# Minibinder design against an Actinomycetes acetyltransferase

Target acetyltransferase: MADELSGIRILRRRLEEMDAVMLYRLLWMRSRVFNGEQHATDDDLDGRDLEPSSSLMWAQRDGLPIASLRLLDEDGTTVIGRLVTEPEYRGRGIAGALLRDVLDVTEGPLVLHAQAHLADWYARFGFIVDGPEFMEAGIPHVPMRMTR

Starting binder: SEEESVSQEELQEMLNELAEIGDPEELMKKLAKLLKKVNNKQKKILLKYAIVILVARGGEKYPEKILKFAELFDKFDFDDFDESMEALFSLFQ

Computed backbone of the complex, before any changes:
Amino acid sequence: MADELSGIRILRRRLEEMDAVMLYRLLWMRSRVFNGEQHATDDDLDGRDLEPSSSLMWAQRDGLPIASLRLLDEDGTTVIGRLVTEPEYRGRGIAGALLRDVLDVTEGPLVLHAQAHLADWYARFGFIVDGPEFMEAGIPHVPMRMTR
Amino acid sequence: SEEESVSQEELQEMLNELAEIGDPEELMKKLAKLLKKVNNKQKKILLKYAIVILVARGGEKYPEKILKFAELFDKFDFDDFDESMEALFSLFQ
């Protein structure tokens, strides 16, 4: 676990604060995984990256992103979305490290729409199913919440 | 030169207008018009969000041009605005 995280830095920036090259690389990785690999039917651009509270949190190795997620704020509730990991870096605990860092740097309740097959993984961090399964972008999802 | 030109609501409307544009040449033309209406902080926001839109609409079609756009934006000189803008716009001509 610790050895698989060696050489990996985790950063978070609002889009306004971020270098444009890194923003490009993060969004390109997100689009390739979300639309290209997972076959999501909706456009990766949902208009919410443009919100003032929008930020990306990512893991990088050798200056290149390998995993990321998006954070939004809805009236004091943190909305987590767009969690992606490059295929060759999966299974190493990187996505879990990102999620733990979200918990460390945010306050108040958190919500997300988990792909249904990942609900048990999110539950290990304390998220609880908060509604019925639904289809989003052609993929089954379930709403989950963590109250703190 | 750091005074706010438009409200946050107006800025969001401009971003939404840009997000509807799929063709990069049309995006750059609309962007040029909107940039005349806003201060330098807001110009940075609009230009950076153009990268978001270009990735979403054209990432598979023009990946090298979008990367170059991002590189030019990171070097953007607001004291030399016309020259910096010409470099950006020439990528999609």
């Amino acid at each position: 676990m610790a050895d698989e995280l060696s050489g990996i830095r985790i950063l978070r920036r609002r889009l306004e604060e971020m270098d444009a090259v890194m923003l490009y690389r993060l969004l390109w990785m997100r689009s390739r995984v979300f639309n290209g690999e997972q076959h999501a039917t909706d456009d990766d651009l949902d208009g919410r990256d443009l919100e003032p509270s929008s930020s990306l949190m990512w893991a990088q190795r050798d200056g290149l992103p390998i995993a990321s997620l998006r954070l939004l704020d809805e009236d004091g509730t943190t909305v987590i979305g767009r969690l992606v990991t490059e295929p060759e870096y999966r299974g190493r605990g990187i996505a879990g490290a990102l999620l733990r860092d979200v918990l460390d740097v945010t306050e108040g309740p958190l919500v997300l729409h988990a792909q249904a097959h990942l609900a048990d993984w999110y539950a290990r961090f304390g998220f609880i199913v908060d509604g019925p399964e639904f289809m989003e972008a052609g993929i089954p999802h379930v709403p989950m919440r963590m109250t703190r | 030169s750091e005074e706010e030109s438009v409200s946050q609501e107006e800025l969001q409307e401009m971003l939404n207008e840009l997000a509807e544009i799929g063709d990069p040449e049309e995006l750059m033309k609309k962007l040029a018009k909107l940039l005349k209406k806003v201060n330098n902080k807001q110009k940075k926001i609009l230009l950076k969000y153009a990268i978001v839109i270009l990735v979403a609409r054209g990432g598979e079609k023009y990946p090298e041009k979008i990367l170059k756009f991002a590189e030019l934006f990171d070097k953007f000189d607001f004291d030399d605005f016309d020259e910096s803008m010409e470099a950006l716009f020439s990528l999609f001509q």

All structures here are computed models, so every effect on binding is a prediction rather than a measurement.

## Helix 4 and the end of helix 3

E71Y, in helix 4 of the binder, lowers predicted affinity relative to the starting design, which serves as the baseline. The glutamate packs against target V21, and the tyrosine does the same. The aromatic ring finds no new partner, and the contacts do not explain the decline.

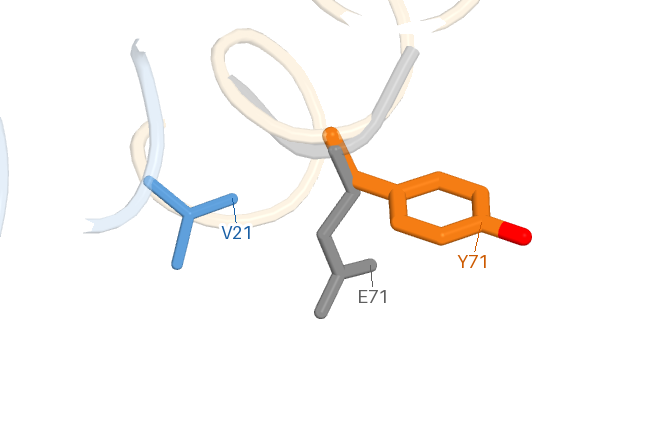
E71Y beside target V21, with the old side chain in gray, the new one in orange and target residues in blue. The close-ups each come from a single predicted structure, whose polar contacts are dashed; the discussion ignores those that don't recur across predictions.

With I66W, also in helix 4, predicted affinity falls sharply. Isoleucine rests against target Y24, whereas the tryptophan variant cannot be placed on the target with confidence. A plausible reading is that the space beside Y24 accepts a branched aliphatic group but is too tight for an indole.

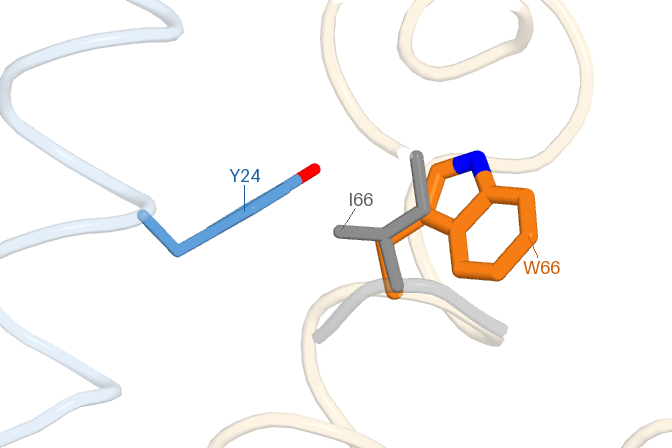
I66W and target Y24.

P63F is expected to be a weaker binder. The backbone of this helix 4 proline hydrogen-bonds to target Y24. Phenylalanine gives up that bond and leans on target W28 instead. Elsewhere, binder I51 loses contact with Y24, and the salt bridge from binder R57 to target D43 disappears, suggesting that the disturbance spreads into helix 3.

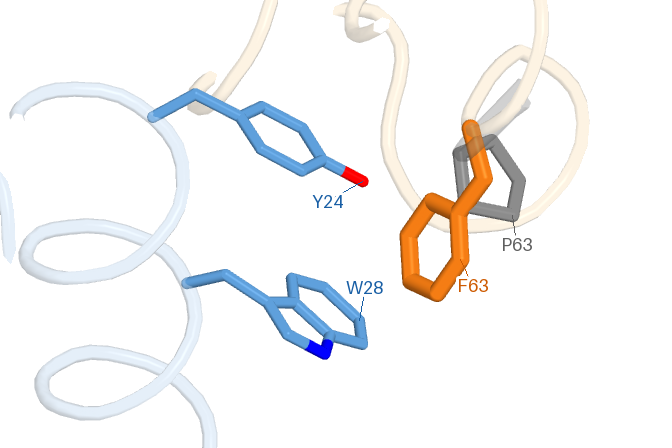
P63F with target Y24 and W28.

Predicted affinity decreases steeply with G59D, in helix 3. Glycine only grazes target W28, and aspartate makes no consistent contact with the target. Binder V55 picks up target L45, but the I51–Y24 contact and the R57–D43 salt bridge are again lost. The position may need the compactness or backbone freedom of glycine.

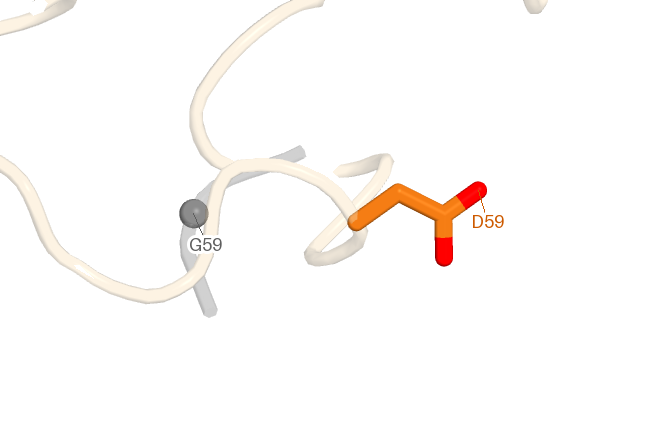
G59D, with the old binder superimposed on the new pose and no target residue near enough to draw.

A70L brings a large drop in predicted affinity. The helix 4 alanine sits against target A20 and V21, and with leucine in its place the model finds no reliable binding arrangement. Both residues are nonpolar, so size is the likely problem: a methyl group lets the helices approach closely, while a longer chain could hold them apart.

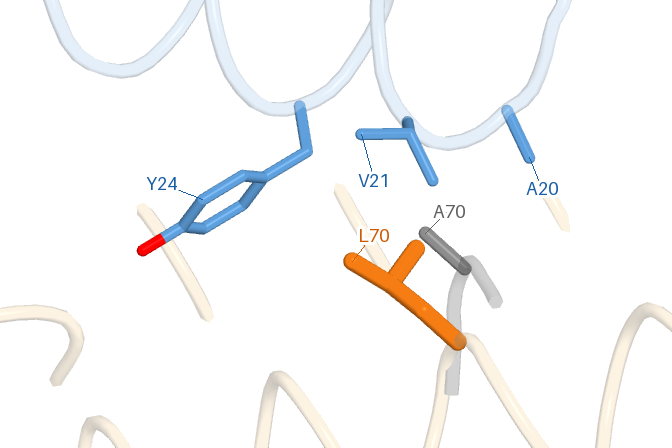
A70L among target A20, V21 and Y24.

## Around target Y24 and W28

Predicted affinity falls with V55S. In helix 3 of the binder, valine packs against target Y24, L27 and W28, while serine reaches only Y24. The backbone of binder A56 gains a hydrogen bond to target S31 and binder L67 meets target V21, but I51 loses Y24. A small polar side chain appears to be a poor substitute for valine in this hydrophobic cluster.

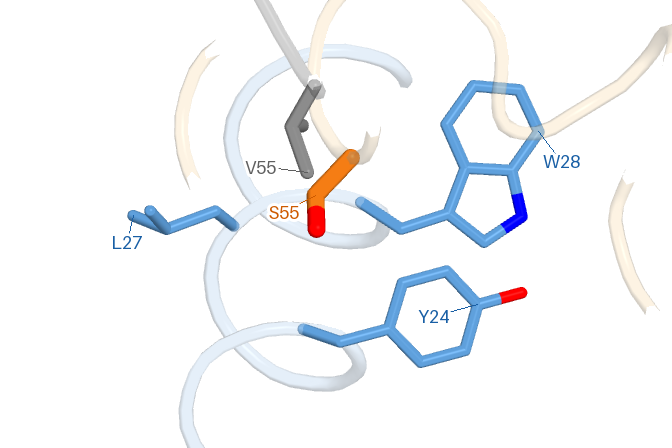
V55S with target Y24, L27 and W28.

The P63V variant is also expected to bind more weakly than the baseline. Like phenylalanine, valine touches target W28 and lacks the backbone hydrogen bond to Y24. Binder V52 and V55 gain contacts with target L50 and L45, respectively, but the R57–D43 salt bridge breaks. Since a modest side chain shares these losses with a bulky one, proline's constrained backbone may be what matters.

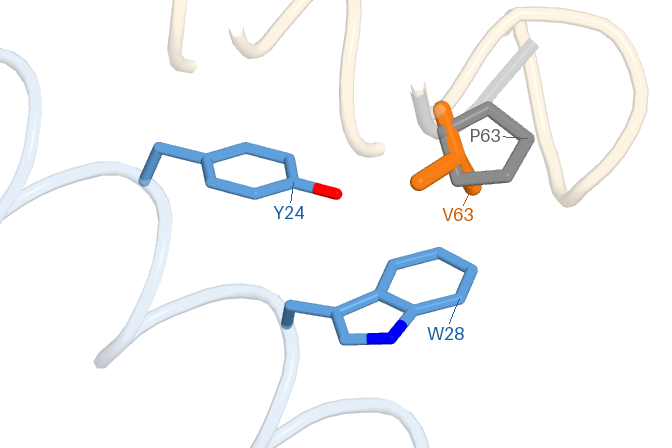
P63V with target Y24 and W28.

## Helix 4 at target D19, A20 and V21

With F73V, predicted affinity rises. Phenylalanine and valine both pack against target A20, so the ring is not needed for that contact. Over in helix 3, binder V52 gains a contact with target L45. The smaller residue may allow the binder to settle more comfortably on the target, although this is an inference. F73V is carried forward as the new baseline.

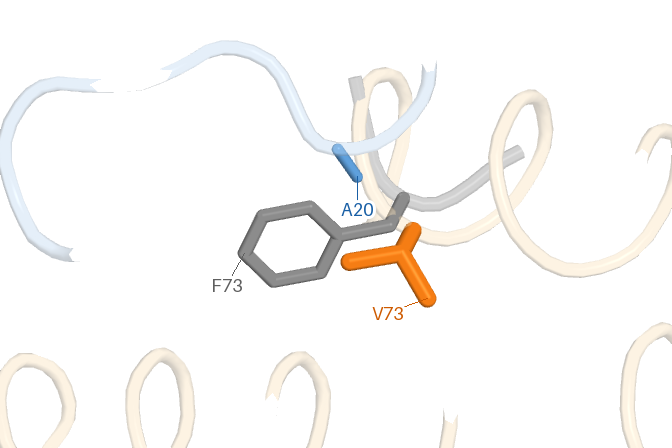
F73V beside target A20.

D74N leaves predicted affinity about the same. The binder's aspartate lies close to the like charge of target D19, packs on D19 and A20, and hydrogen-bonds to the backbone of A20 and V21. Neutral asparagine removes the charge conflict, hydrogen-bonds to D19 and keeps the A20 interactions. However, the bond to V21 goes, as does the one from binder K48 to the backbone of target L15. Gains and losses may cancel, and the baseline keeps D74.

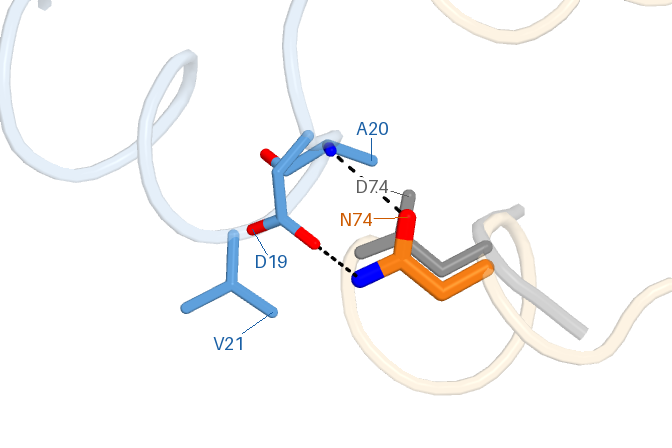
D74N with target D19, A20 and V21.

When A70L is tried on the F73V baseline, predicted affinity again decreases sharply. Alanine's snug contact with target A20 and V21 gives way to a complex that cannot be modeled confidently. Shrinking nearby binder residue 73 apparently does not make room for leucine.

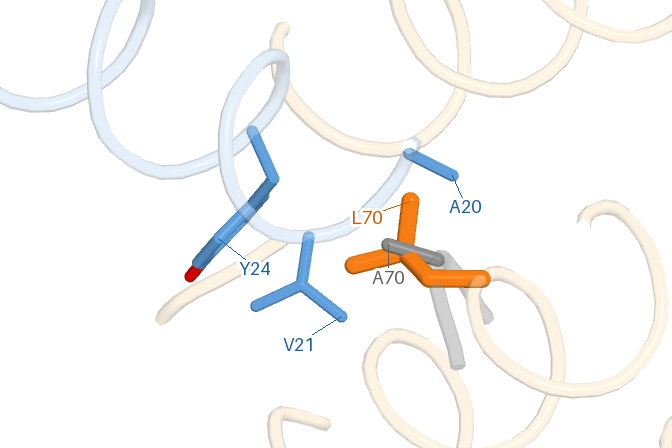
A70L on the F73V background, with target A20, V21 and Y24.

## The middle of helix 3

Predicted affinity increases with V52E. Valine packs on target L27 and L45. Glutamate keeps L27, presumably through the nonpolar part of its side chain, and exchanges L45 for target D49. This brings like charges together, and binder K48 also loses its hydrogen bond to the backbone of target E16, so the contacts do not account for the improvement. The baseline now carries F73V/V52E.

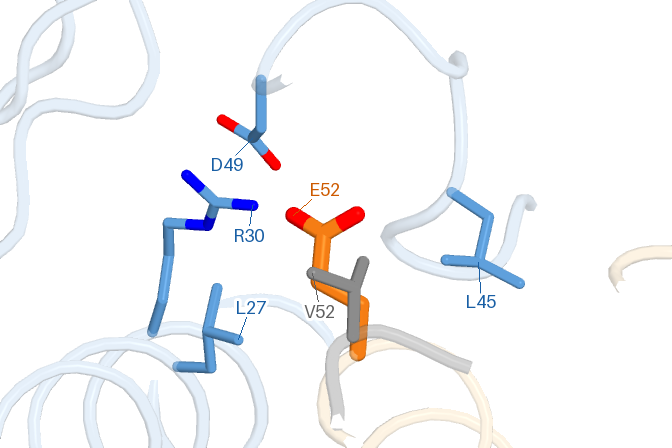
V52E with target L27, R30, L45 and D49.

I51T is expected to be a weaker binder. Isoleucine packs against target A20 and Y24, which the shorter, more polar threonine only brushes. Binder E52 gains a contact with target L45, while a salt bridge that the baseline makes between binder K41 and target E16 is lost. The site probably needs isoleucine's nonpolar bulk to stay filled.

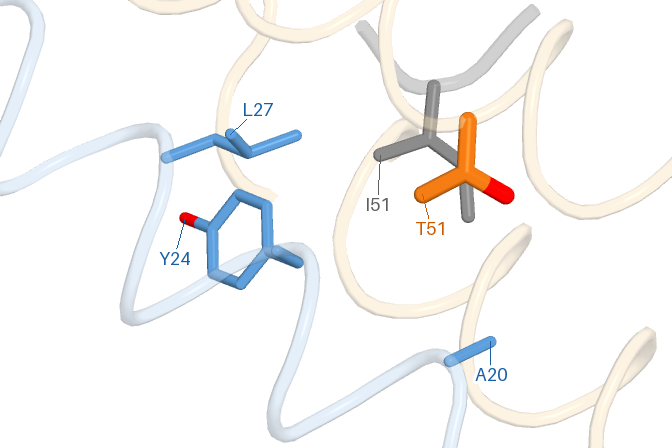
I51T with target A20, Y24 and L27.

K48M has little effect on predicted affinity. The binder's lysine hydrogen-bonds to the backbone of target L15 and M18 and packs on L15 and L23. Methionine cannot donate those bonds and instead packs on target M18, A20 and L23. E52 again reaches L45, and the K41–E16 salt bridge is lost. Nonpolar packing seems able to stand in for the polar interactions, but with no net gain, K48 stays.

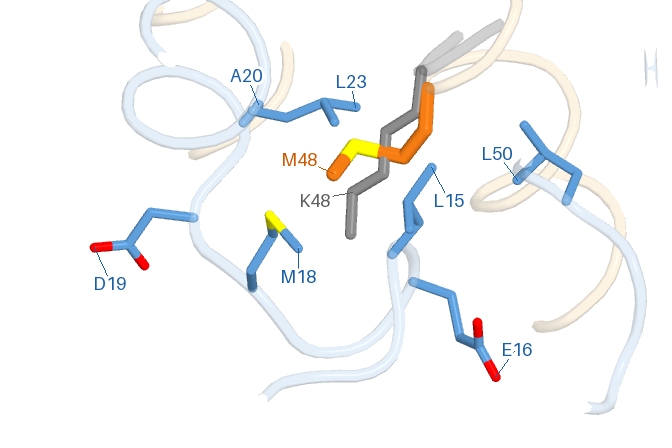
K48M with target L15, E16, M18, D19, A20, L23 and L50.

## Near target L45 to L50

Predicted affinity holds roughly steady with A19K, in binder helix 1. Alanine has no lasting contact with the target, whereas lysine reaches the loop residue L45, packing against it and hydrogen-bonding to its backbone. The cost of ordering a flexible side chain may offset these new contacts. The replacement is not kept.

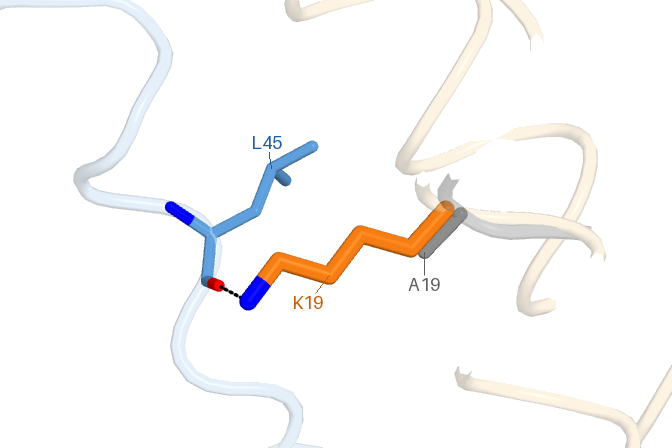
A19K beside target L45.

For E52P, predicted affinity falls. Proline keeps target L27 and trades D49 for L45, removing the like-charge pairing. Binder K48 regains the backbone of target E16 but loses its hydrogen bond to L15 and its packing on L23, which binder I51 now touches. The K41–E16 salt bridge also goes. Proline lacks the amide hydrogen needed within a helix, so distortion of helix 3 could explain this reshuffling.

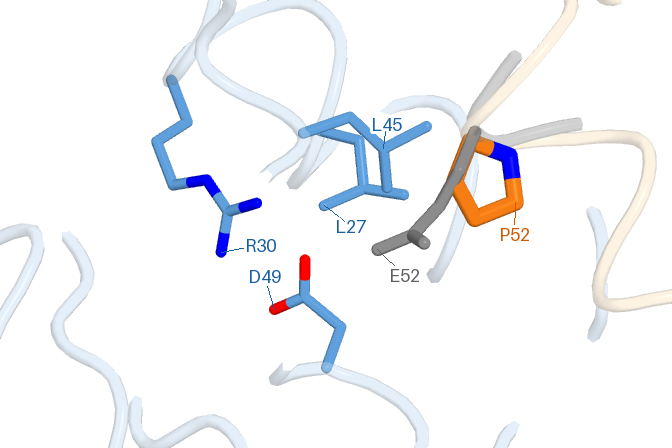
E52P with target L27, R30, L45 and D49.

Y49W leaves predicted affinity essentially unchanged. The helix 3 tyrosine packs on target L50, and tryptophan extends that contact to L45 and G47. There seems to be room for the larger ring, but covering more of this loop brings no clear benefit, and the baseline retains Y49.

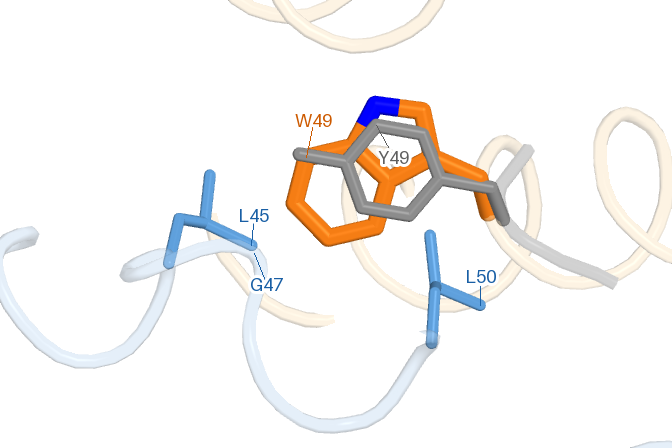
Y49W with target L45, G47 and L50.

## Helix 4 against target A20 and V21

A70D is expected to be a much weaker binder. Alanine packs on target A20 and V21, while the aspartate variant has no dependable modeled placement. Together with the leucine results, this suggests that the site has little room beyond a methyl group. Burying a charge against nonpolar residues would probably add to the penalty.

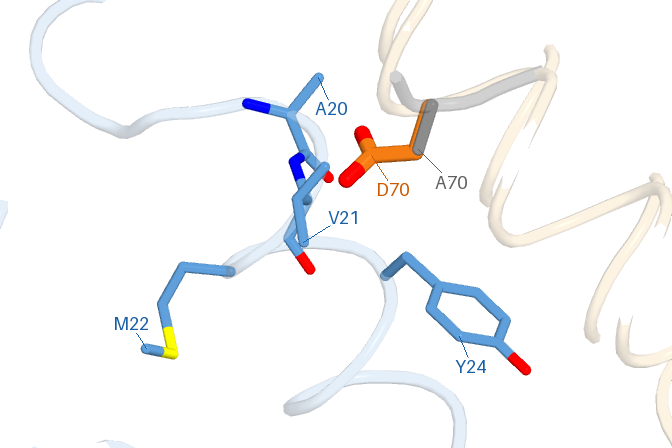
A70D, superimposed on the earlier design's pose, with target A20, V21, M22 and Y24.

## What the target wants from a binder

The best design overall is V52E/F73V. It has a confidently modeled interface and is expected to be a much stronger binder than the starting design.

Final binder: SEEESVSQEELQEMLNELAEIGDPEELMKKLAKLLKKVNNKQKKILLKYAIEILVARGGEKYPEKILKFAELVDKFDFDDFDESMEALFSLFQ

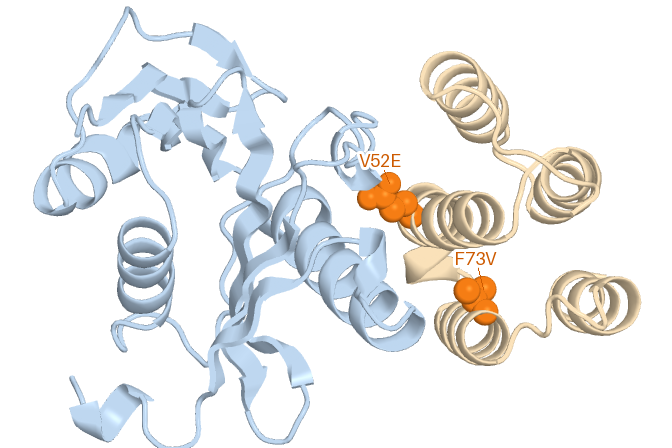
The final complex, with the target in pale blue, the binder in pale orange and the side chains at V52E and F73V as orange spheres.

The predictions favor closely fitted nonpolar side chains from binder helices 3 and 4 against the target helix bearing A20, V21, Y24, L27 and W28. Binder I51, V55 and I66 supply branched aliphatic groups around Y24, and A70 provides a very small side chain against A20 and V21. G59 and P63 are best retained, probably for their backbone geometry, since each replacement tried there also costs the salt bridge between binder R57 and target D43.

The models prefer valine to phenylalanine at binder position 73, glutamate to tyrosine at 71, and glutamate to valine or proline at 52, despite nearby target D49. Binder positions 19, 48, 49 and 74 tolerate the alternatives tried, with no clear predicted gain from extra contacts or from relieving a charge conflict. The changes to avoid are added bulk at 66 or 70, aspartate at 59 or 70, small polar residues at 51 or 55, and proline in the middle of helix 3.